# Side-chain substitutions in a minibinder against a PilZ domain protein

The starting design was a 90-residue minibinder, modelled with its β-strands laid against a bacterial PilZ domain-containing protein.

Target: MDMELTEASHERRKHKRYQLSDDILVFNETTFGQIINISQGGLAFRFLISKEIQQDPYFHLGILNSSSGFYLENIPCKTVTSTDSAPIHPTGSTIVRRNGVQFGELSSEQRKKIEDFLAANIDASPPHQETAH

Starting design: GPDYKMGPLKLFEADGLVLYMVIFLKGKYAYFVIYKEIKTDDGEYVYNVDVVKADQEKQEIVKTEKKKYEGLMSDDELVELSEKIFLEFP

Predicted structure:
Amino acid sequence: MDMELTEASHERRKHKRYQLSDDILVFNETTFGQIINISQGGLAFRFLISKEIQQDPYFHLGILNSSSGFYLENIPCKTVTSTDSAPIHPTGSTIVRRNGVQFGELSSEQRKKIEDFLAANIDASPPHQETAH
Amino acid sequence: GPDYKMGPLKLFEADGLVLYMVIFLKGKYAYFVIYKEIKTDDGEYVYNVDVVKADQEKQEIVKTEKKKYEGLMSDDELVELSEKIFLEFP
């Protein structure tokens, strides 16, 4: 059975975003965060950082989910949105940052792994945040 | 020893769950020591720990292990324990 969005059950959507369970982590040399959502074209994640740190919008990410056994590194990313919380302590500089990123050019192997990962998660949870185009 | 170590990296969950991660690289492998810090009803602390070995060339997880430790740990204690785990994890 095919589990699609309702009114948005139209299969013309380009990039669906899927709500994911806890424990799906992103990482690289400078970042450790938690995925908020992911699609074939990008993802959103949150992480702790000092508010004064400026980041290169171009970088690579790894994704790790020990529960499902998913692991993929060197995903090229470009930050397209970034929002910061208030400091988590009133006198400190540590904030929660949310980045939305677009993937750069994926290898065919990377694309297939992401597609397979998304297919597994469609069976577990329907998307809540996607809109029709 | 490892070729590279990063961490502990900290992440707050909205539900009060706190995560830490320490990463080690050695050869083609990446080792992730992931701590989920839980405060029990008695006010004590427990860490549920996932240890993950991944083959970076094949891009796959090759081994996992779960561990549990009791008692609040500082950043230095988390690093020290992670190094011990890494050295004992073939």

The binder's second and third strands rested on the target's F32, while its fourth, fifth and sixth covered a patch formed by the target's F27, L64 and Y71. Polar contacts reached the target's D23, S66, E73 and K113. All structures and changes in binding described here were computed, not measured. Each step was made on, and compared with, the best design so far, called the working design.

## Step 1: A to L at position 54

The binder's A54, in strand 5, lay against the target's Y71. Honestly, the leucine mutant looked like a large step backward in predicted binding, and it was dropped. No reliable pose emerged, so its contacts could not be read. There may have been too little room beside the tyrosine ring.

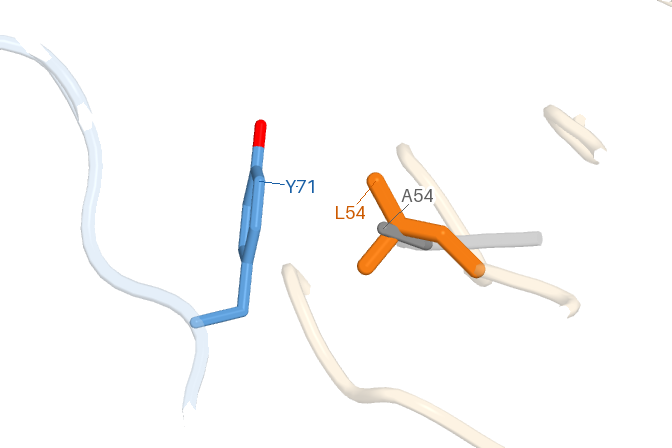
A to L at position 54 near the target's Y71, with the old side chain gray, the new one orange and target residues blue. Throughout, dashed lines are the polar contacts of just the one model drawn; the text follows the consensus of the predictions, so the two can differ.

## Step 2: Q to R at position 56

The binder's loop residue Q56 hydrogen-bonded to the target's E73. Our model estimated that arginine boosted binding, and it entered the working design. R56 lay against E73 and formed a salt bridge with it. A positive guanidinium group probably suited the carboxylate better than a neutral amide had.

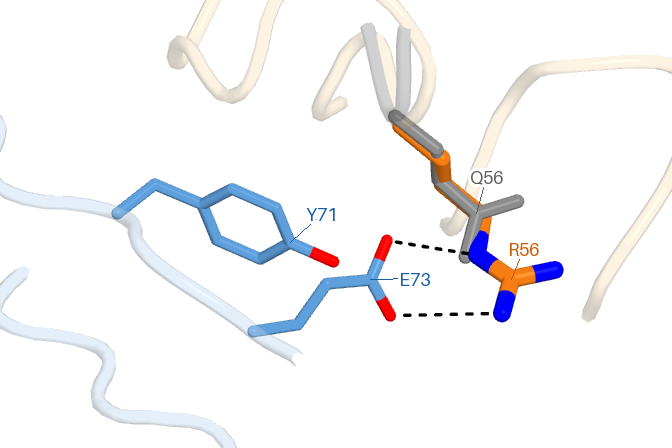
Q to R at position 56, with the target's Y71 and E73.

## Step 3: L to F at position 9 and I to R at position 23

The binder's L9, in strand 2, touched the target's F32, and its I23, in strand 3, grazed F27. This pair was predicted to enhance affinity, and both substitutions were kept. F9 spread across the target's E29, T30 and F32, while R23 leaned on F27 and hydrogen-bonded to the backbone of N28. Either could have supplied the gain, since neither was tried alone.

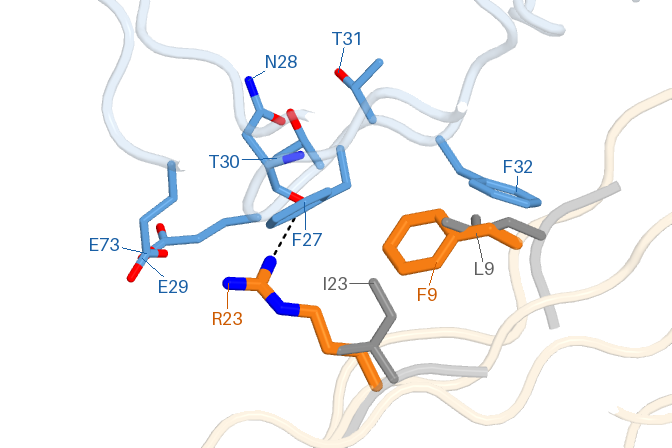
L to F at position 9 and I to R at position 23, with the target's F27, N28, E29, T30 and F32.

## Step 4: F to W at position 32

The binder's own F32, in strand 4, sat against the target's F27, L64 and Y71. With tryptophan, the modelled hold on the target loosened, so phenylalanine stayed. W32 touched the same three residues, but the binder's Q59 lost a hydrogen bond to the target's E73 and R56 lost its packing there, although R23 gained a salt bridge. The larger ring may have displaced its neighbours.

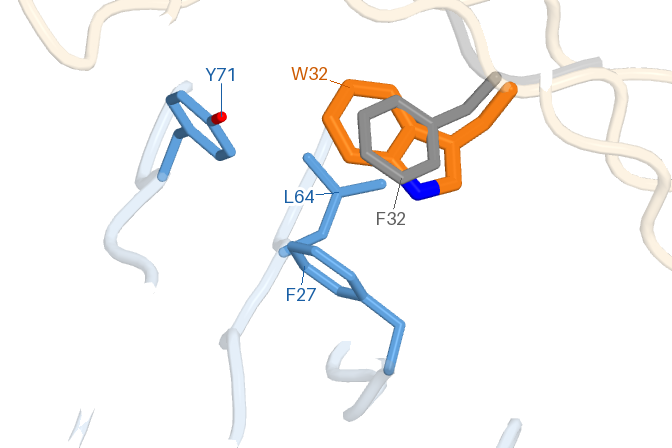
F to W at position 32, with the target's F27, L64 and Y71.

## Step 5: F to L at position 12

The binder's F12, in strand 2, contacted the target's L48 and I88. The leucine mutant looked like an improvement in predicted binding and became the working design. L12 kept L48 and gave up I88, but new backbone hydrogen bonds joined the binder's L12 and E13 to the target's R46, and its A14 to Q34. The smaller side chain probably let the strand settle close enough to form them.

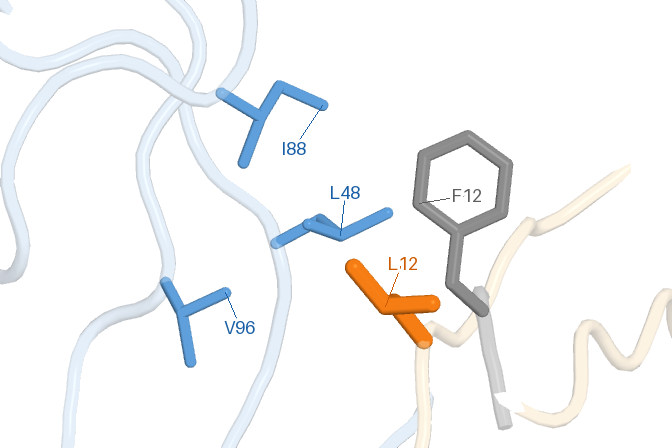
F to L at position 12, with the target's L48, I88 and V96.

## Step 6: E to Q at position 13 and Y to H at position 20

The binder's E13 touched the target's Q34, bonded to R46 through the backbone and lay near the like-charged D23. Its Y20, in strand 3, only brushed the target's F32. Our model estimated that the pair left binding about the same, and neither was kept. Q13 retained the Q34 and R46 contacts and hydrogen-bonded to the backbone of the target's D22, while H20 remained marginal. The charge repulsion may have cost little.

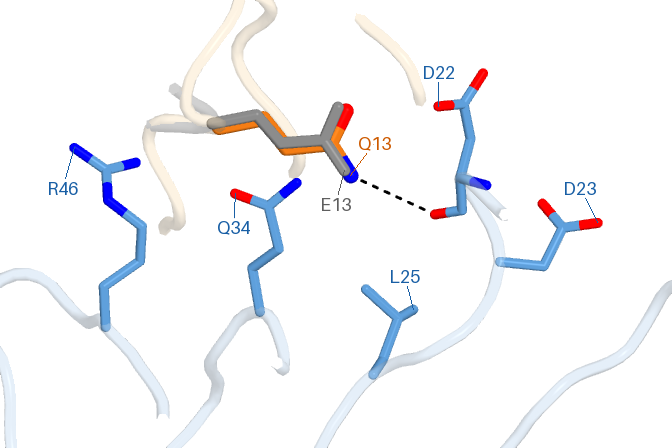
E to Q at position 13, with the target's D22, D23, Q34 and R46.

## Step 7: A to S at position 54

The binder's A54 still rested on the target's Y71. The serine variant was computed to be affinity-neutral, and alanine stayed. S54 kept the contact and added a hydrogen bond to Y71, which perhaps only repaid the cost of taking its hydroxyl out of water. Together with step 1, this suggested that small size mattered more than polarity here.

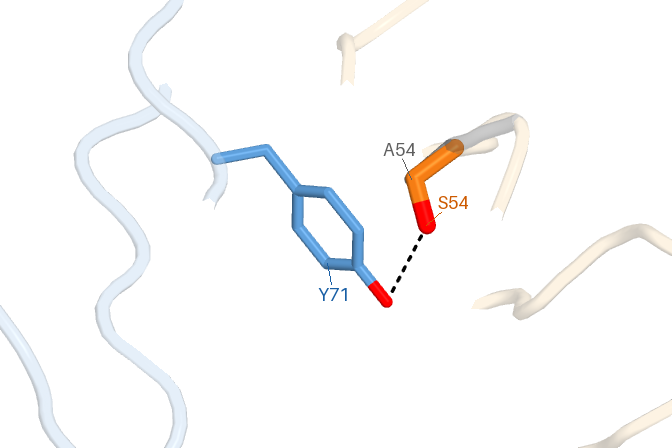
A to S at position 54, with the target's Y71.

## Step 8: Q to N at position 59

The binder's Q59, in strand 6, lay along the target's Y71, L72 and E73, hydrogen-bonded to E73 and made a backbone hydrogen bond with K113. With asparagine, the predicted hold was essentially unchanged, and glutamine was retained. The shorter N59 lost Y71 and E73 but kept L72 and the K113 bond, and hydrogen-bonded to the target's E109. One polar partner apparently replaced another.

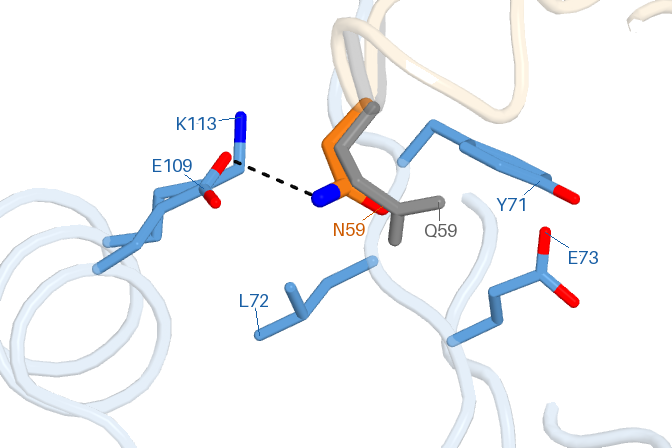
Q to N at position 59, with the target's Y71, L72, E73, E109 and K113.

## Step 9: K to Y at position 36

The binder's K36, in strand 4, had begun in a salt bridge with the target's D23 but now only skimmed D22 and D23. Honestly, the tyrosine mutant looked like a wash in the prediction, and it was set aside. Y36 rested on the target's S21, probably exchanging one peripheral contact for another.

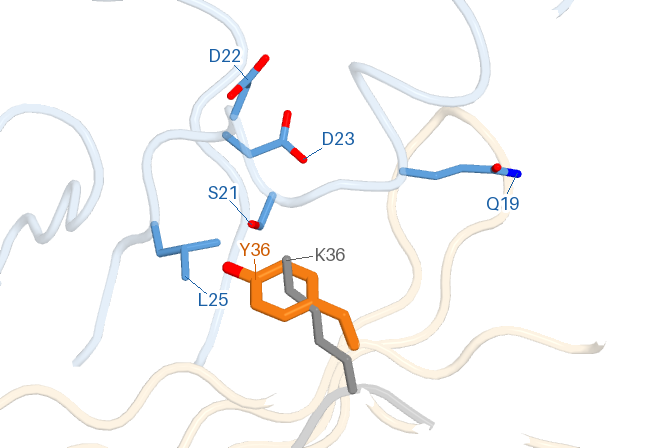
K to Y at position 36, with the target's S21, D22 and D23.

## Step 10: K to A at position 10 and R to L at position 56

The binder's K10, in strand 2, touched the target's L48, and R56 held its salt bridge with E73. Our model estimated that the pair diminished binding, so both were discarded. L56 scarcely reached the target's Y71 and E73. The pose also shifted, putting A10 on the target's F32 and pulling F9 off its partners. Losing the salt bridge was a plausible cause, given step 2, but the two effects could not be separated.

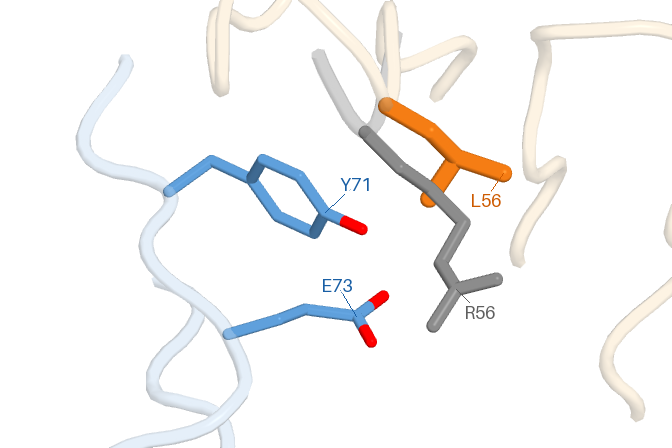
R to L at position 56, with the target's Y71 and E73.

## Step 11: M to D at position 21 and I to T at position 61

The binder's M21, in strand 3, contacted the target's F32, and its I61, in strand 6, contacted L64 and G69. The double variant was predicted to be affinity-neutral and was not adopted. D21 still touched the target's F32, while T61 lost L64 but hydrogen-bonded to the backbone of G69. The binder's R23 also gained a bond to the backbone of the target's T31. These bonds may have offset the reduced hydrophobic contact.

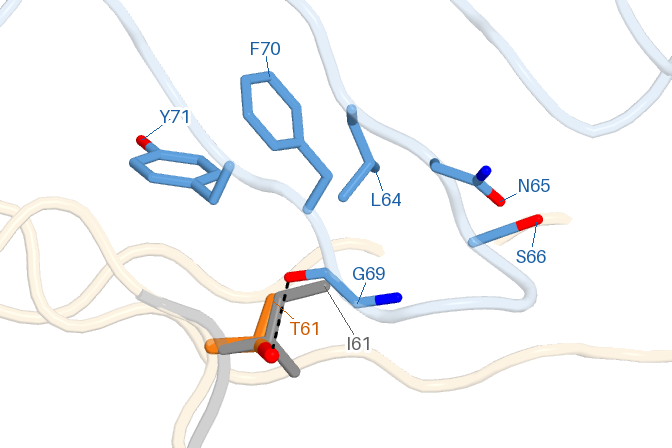
I to T at position 61, with the target's L64, G69 and Y71.

## Step 12: F to L at position 9 and K to F at position 10

The binder's F9 covered the target's E29, T30 and F32, and K10 touched L48. With both substitutions, the modelled hold stayed about the same, and neither was carried forward. L9 made no lasting contact, but F10 took over the target's T30, T31 and F32. The binder's L11 moved to L48, and L12 to F32 and G33. The strand seemed to have slipped into a comparable arrangement.

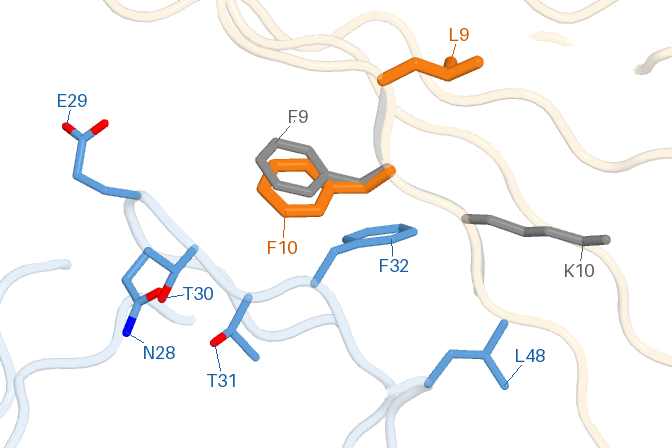
F to L at position 9 and K to F at position 10, with the target's T30, T31, F32 and L48.

## Step 13: L to F at position 11

The binder's L11, in strand 2, lay on the target's F32, G33 and Q34. The phenylalanine mutant looked like a step backward in predicted binding, so leucine stayed. F11 reached the target's R46 and F47 as well, yet all three backbone hydrogen bonds gained in step 5 disappeared. The ring probably propped the strand away, costing more than its added contact returned.

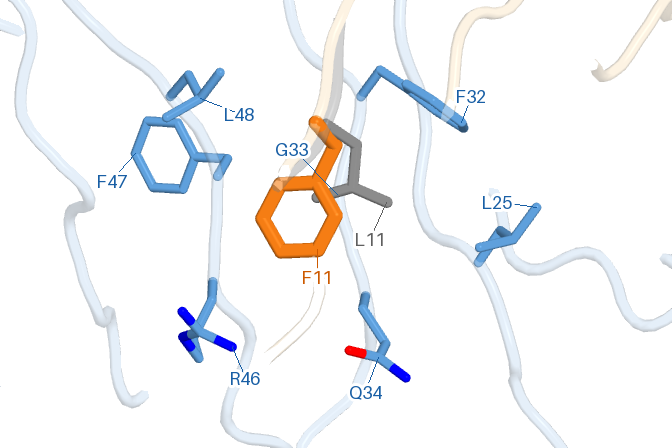
L to F at position 11, with the target's F32, G33, Q34, R46 and F47.

## Step 14: Q to L at position 59

The binder's Q59 touched the target's Y71, L72 and E73, with hydrogen bonds to E73 and K113. Our model estimated that leucine did not appreciably change binding, and it was not kept. L59 lost the E73 bonds, nestled against the target's Y71, E109 and K113, and preserved the backbone bond to K113. As in step 8, the glutamine's own hydrogen bonds appeared dispensable.

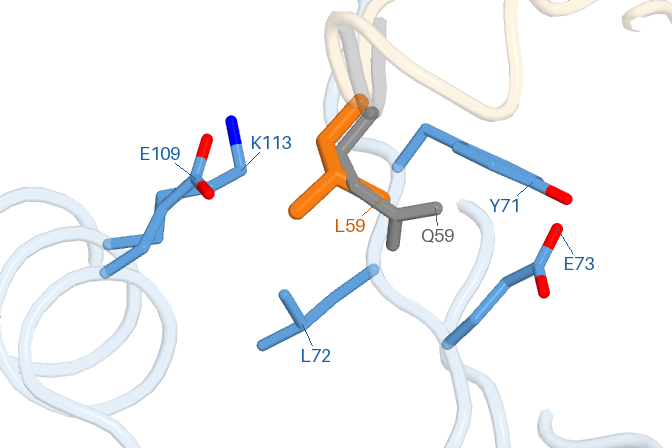
Q to L at position 59, with the target's Y71, E73, E109 and K113.

## Step 15: F to N at position 32

The binder's F32 contacted the target's F27, L64 and Y71. The asparagine variant came out affinity-neutral in the prediction, and phenylalanine remained. N32 touched only L64, but the binder's R23 and I61 both gained contacts with the target's Y71, perhaps compensating. Set beside step 4, the site seemed to tolerate shrinking better than enlarging.

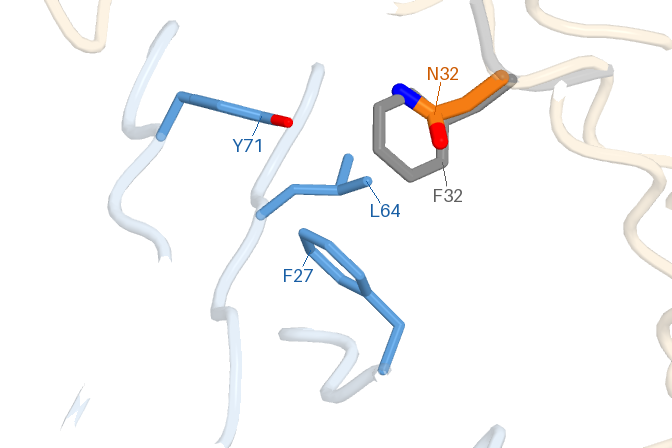
F to N at position 32, with the target's F27, L64 and Y71.

## Step 16: M to F at position 21

The binder's M21 rested on the target's F32. With phenylalanine, the predicted hold loosened sharply, and the substitution was rejected. F21 touched the same residue, but the binder's F9 lost the target's E29, and E13 lost its backbone bond to R46. Since aspartate had been tolerated in step 11's pair, a rigid ring may have crowded strand 2, though these contact changes did not fully explain so large a drop.

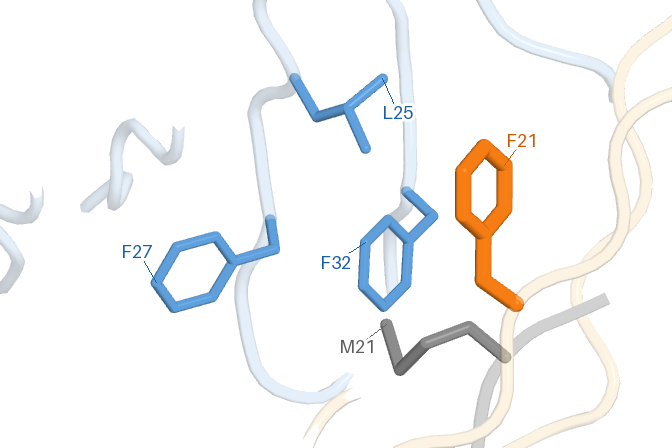
M to F at position 21, with the target's L25, F27 and F32.

## Step 17: I to H at position 61

The binder's I61 touched the target's L64 and G69. Honestly, the histidine mutant looked like a wash for predicted binding, and isoleucine stayed. H61 kept only G69, while the binder's D50, V52 and T64 gained contacts with the target's S66. As with threonine, new contacts may have balanced the loss of L64.

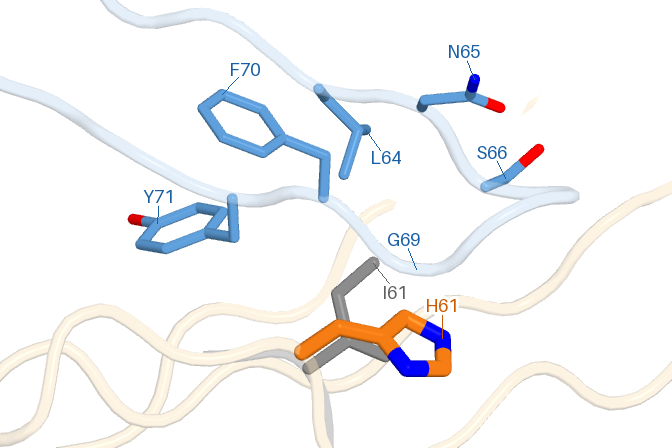
I to H at position 61, with the target's L64, S66 and G69.

## Step 18: K to F at position 10

The binder's K10 lay against the target's L48. Our model estimated that phenylalanine alone left binding about the same, so lysine was kept. The pose shifted, and F10 settled on the target's T30, T31 and F32, displacing F9. This echoed step 12 and suggested that the two positions offered alternative ways to cover one patch.

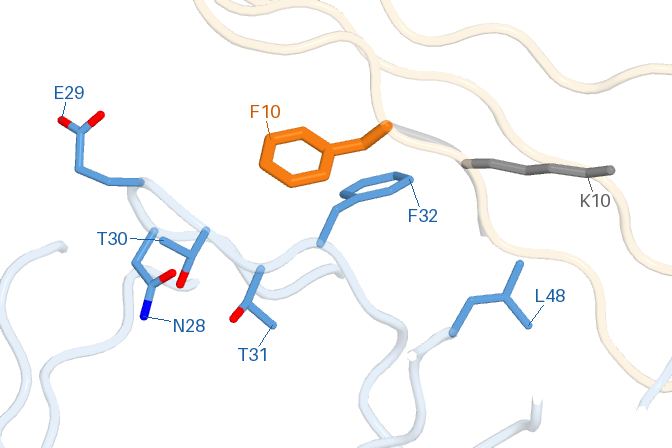
K to F at position 10, with the target's T30, T31, F32 and L48.

## The final design and what the target wants

The best design was the one reached in step 5, carrying L to F at position 9, F to L at position 12, I to R at position 23 and Q to R at position 56. It had a confidently modelled interface and was predicted to bind far better than the start.

Final design: GPDYKMGPFKLLEADGLVLYMVRFLKGKYAYFVIYKEIKTDDGEYVYNVDVVKADREKQEIVKTEKKKYEGLMSDDELVELSEKIFLEFP

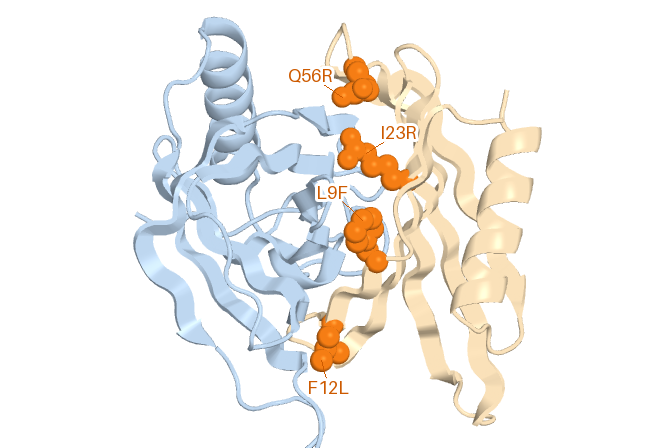
The whole final complex, with the target pale blue, the binder pale orange and side chains that differ from the start as orange spheres.

The predictions favored leucines at binder positions 11 and 12, which covered the target's F32 to Q34 and L48 while allowing backbone hydrogen bonds to R46 and Q34. They also favored arginine at position 56, opposite the target's E73. Phenylalanine at position 9 and arginine at position 23, against the target's F32 and F27, were supported only as a pair.

Around the target's F27, L64 and Y71, the predictions favored a small residue at binder position 54 and nothing larger than phenylalanine at position 32. Binder positions 36, 59 and 61 accepted varied chemistry. The main thing to avoid was extra bulk at binder positions 11, 21, 32 and 54, where each larger side chain tried weakened predicted binding.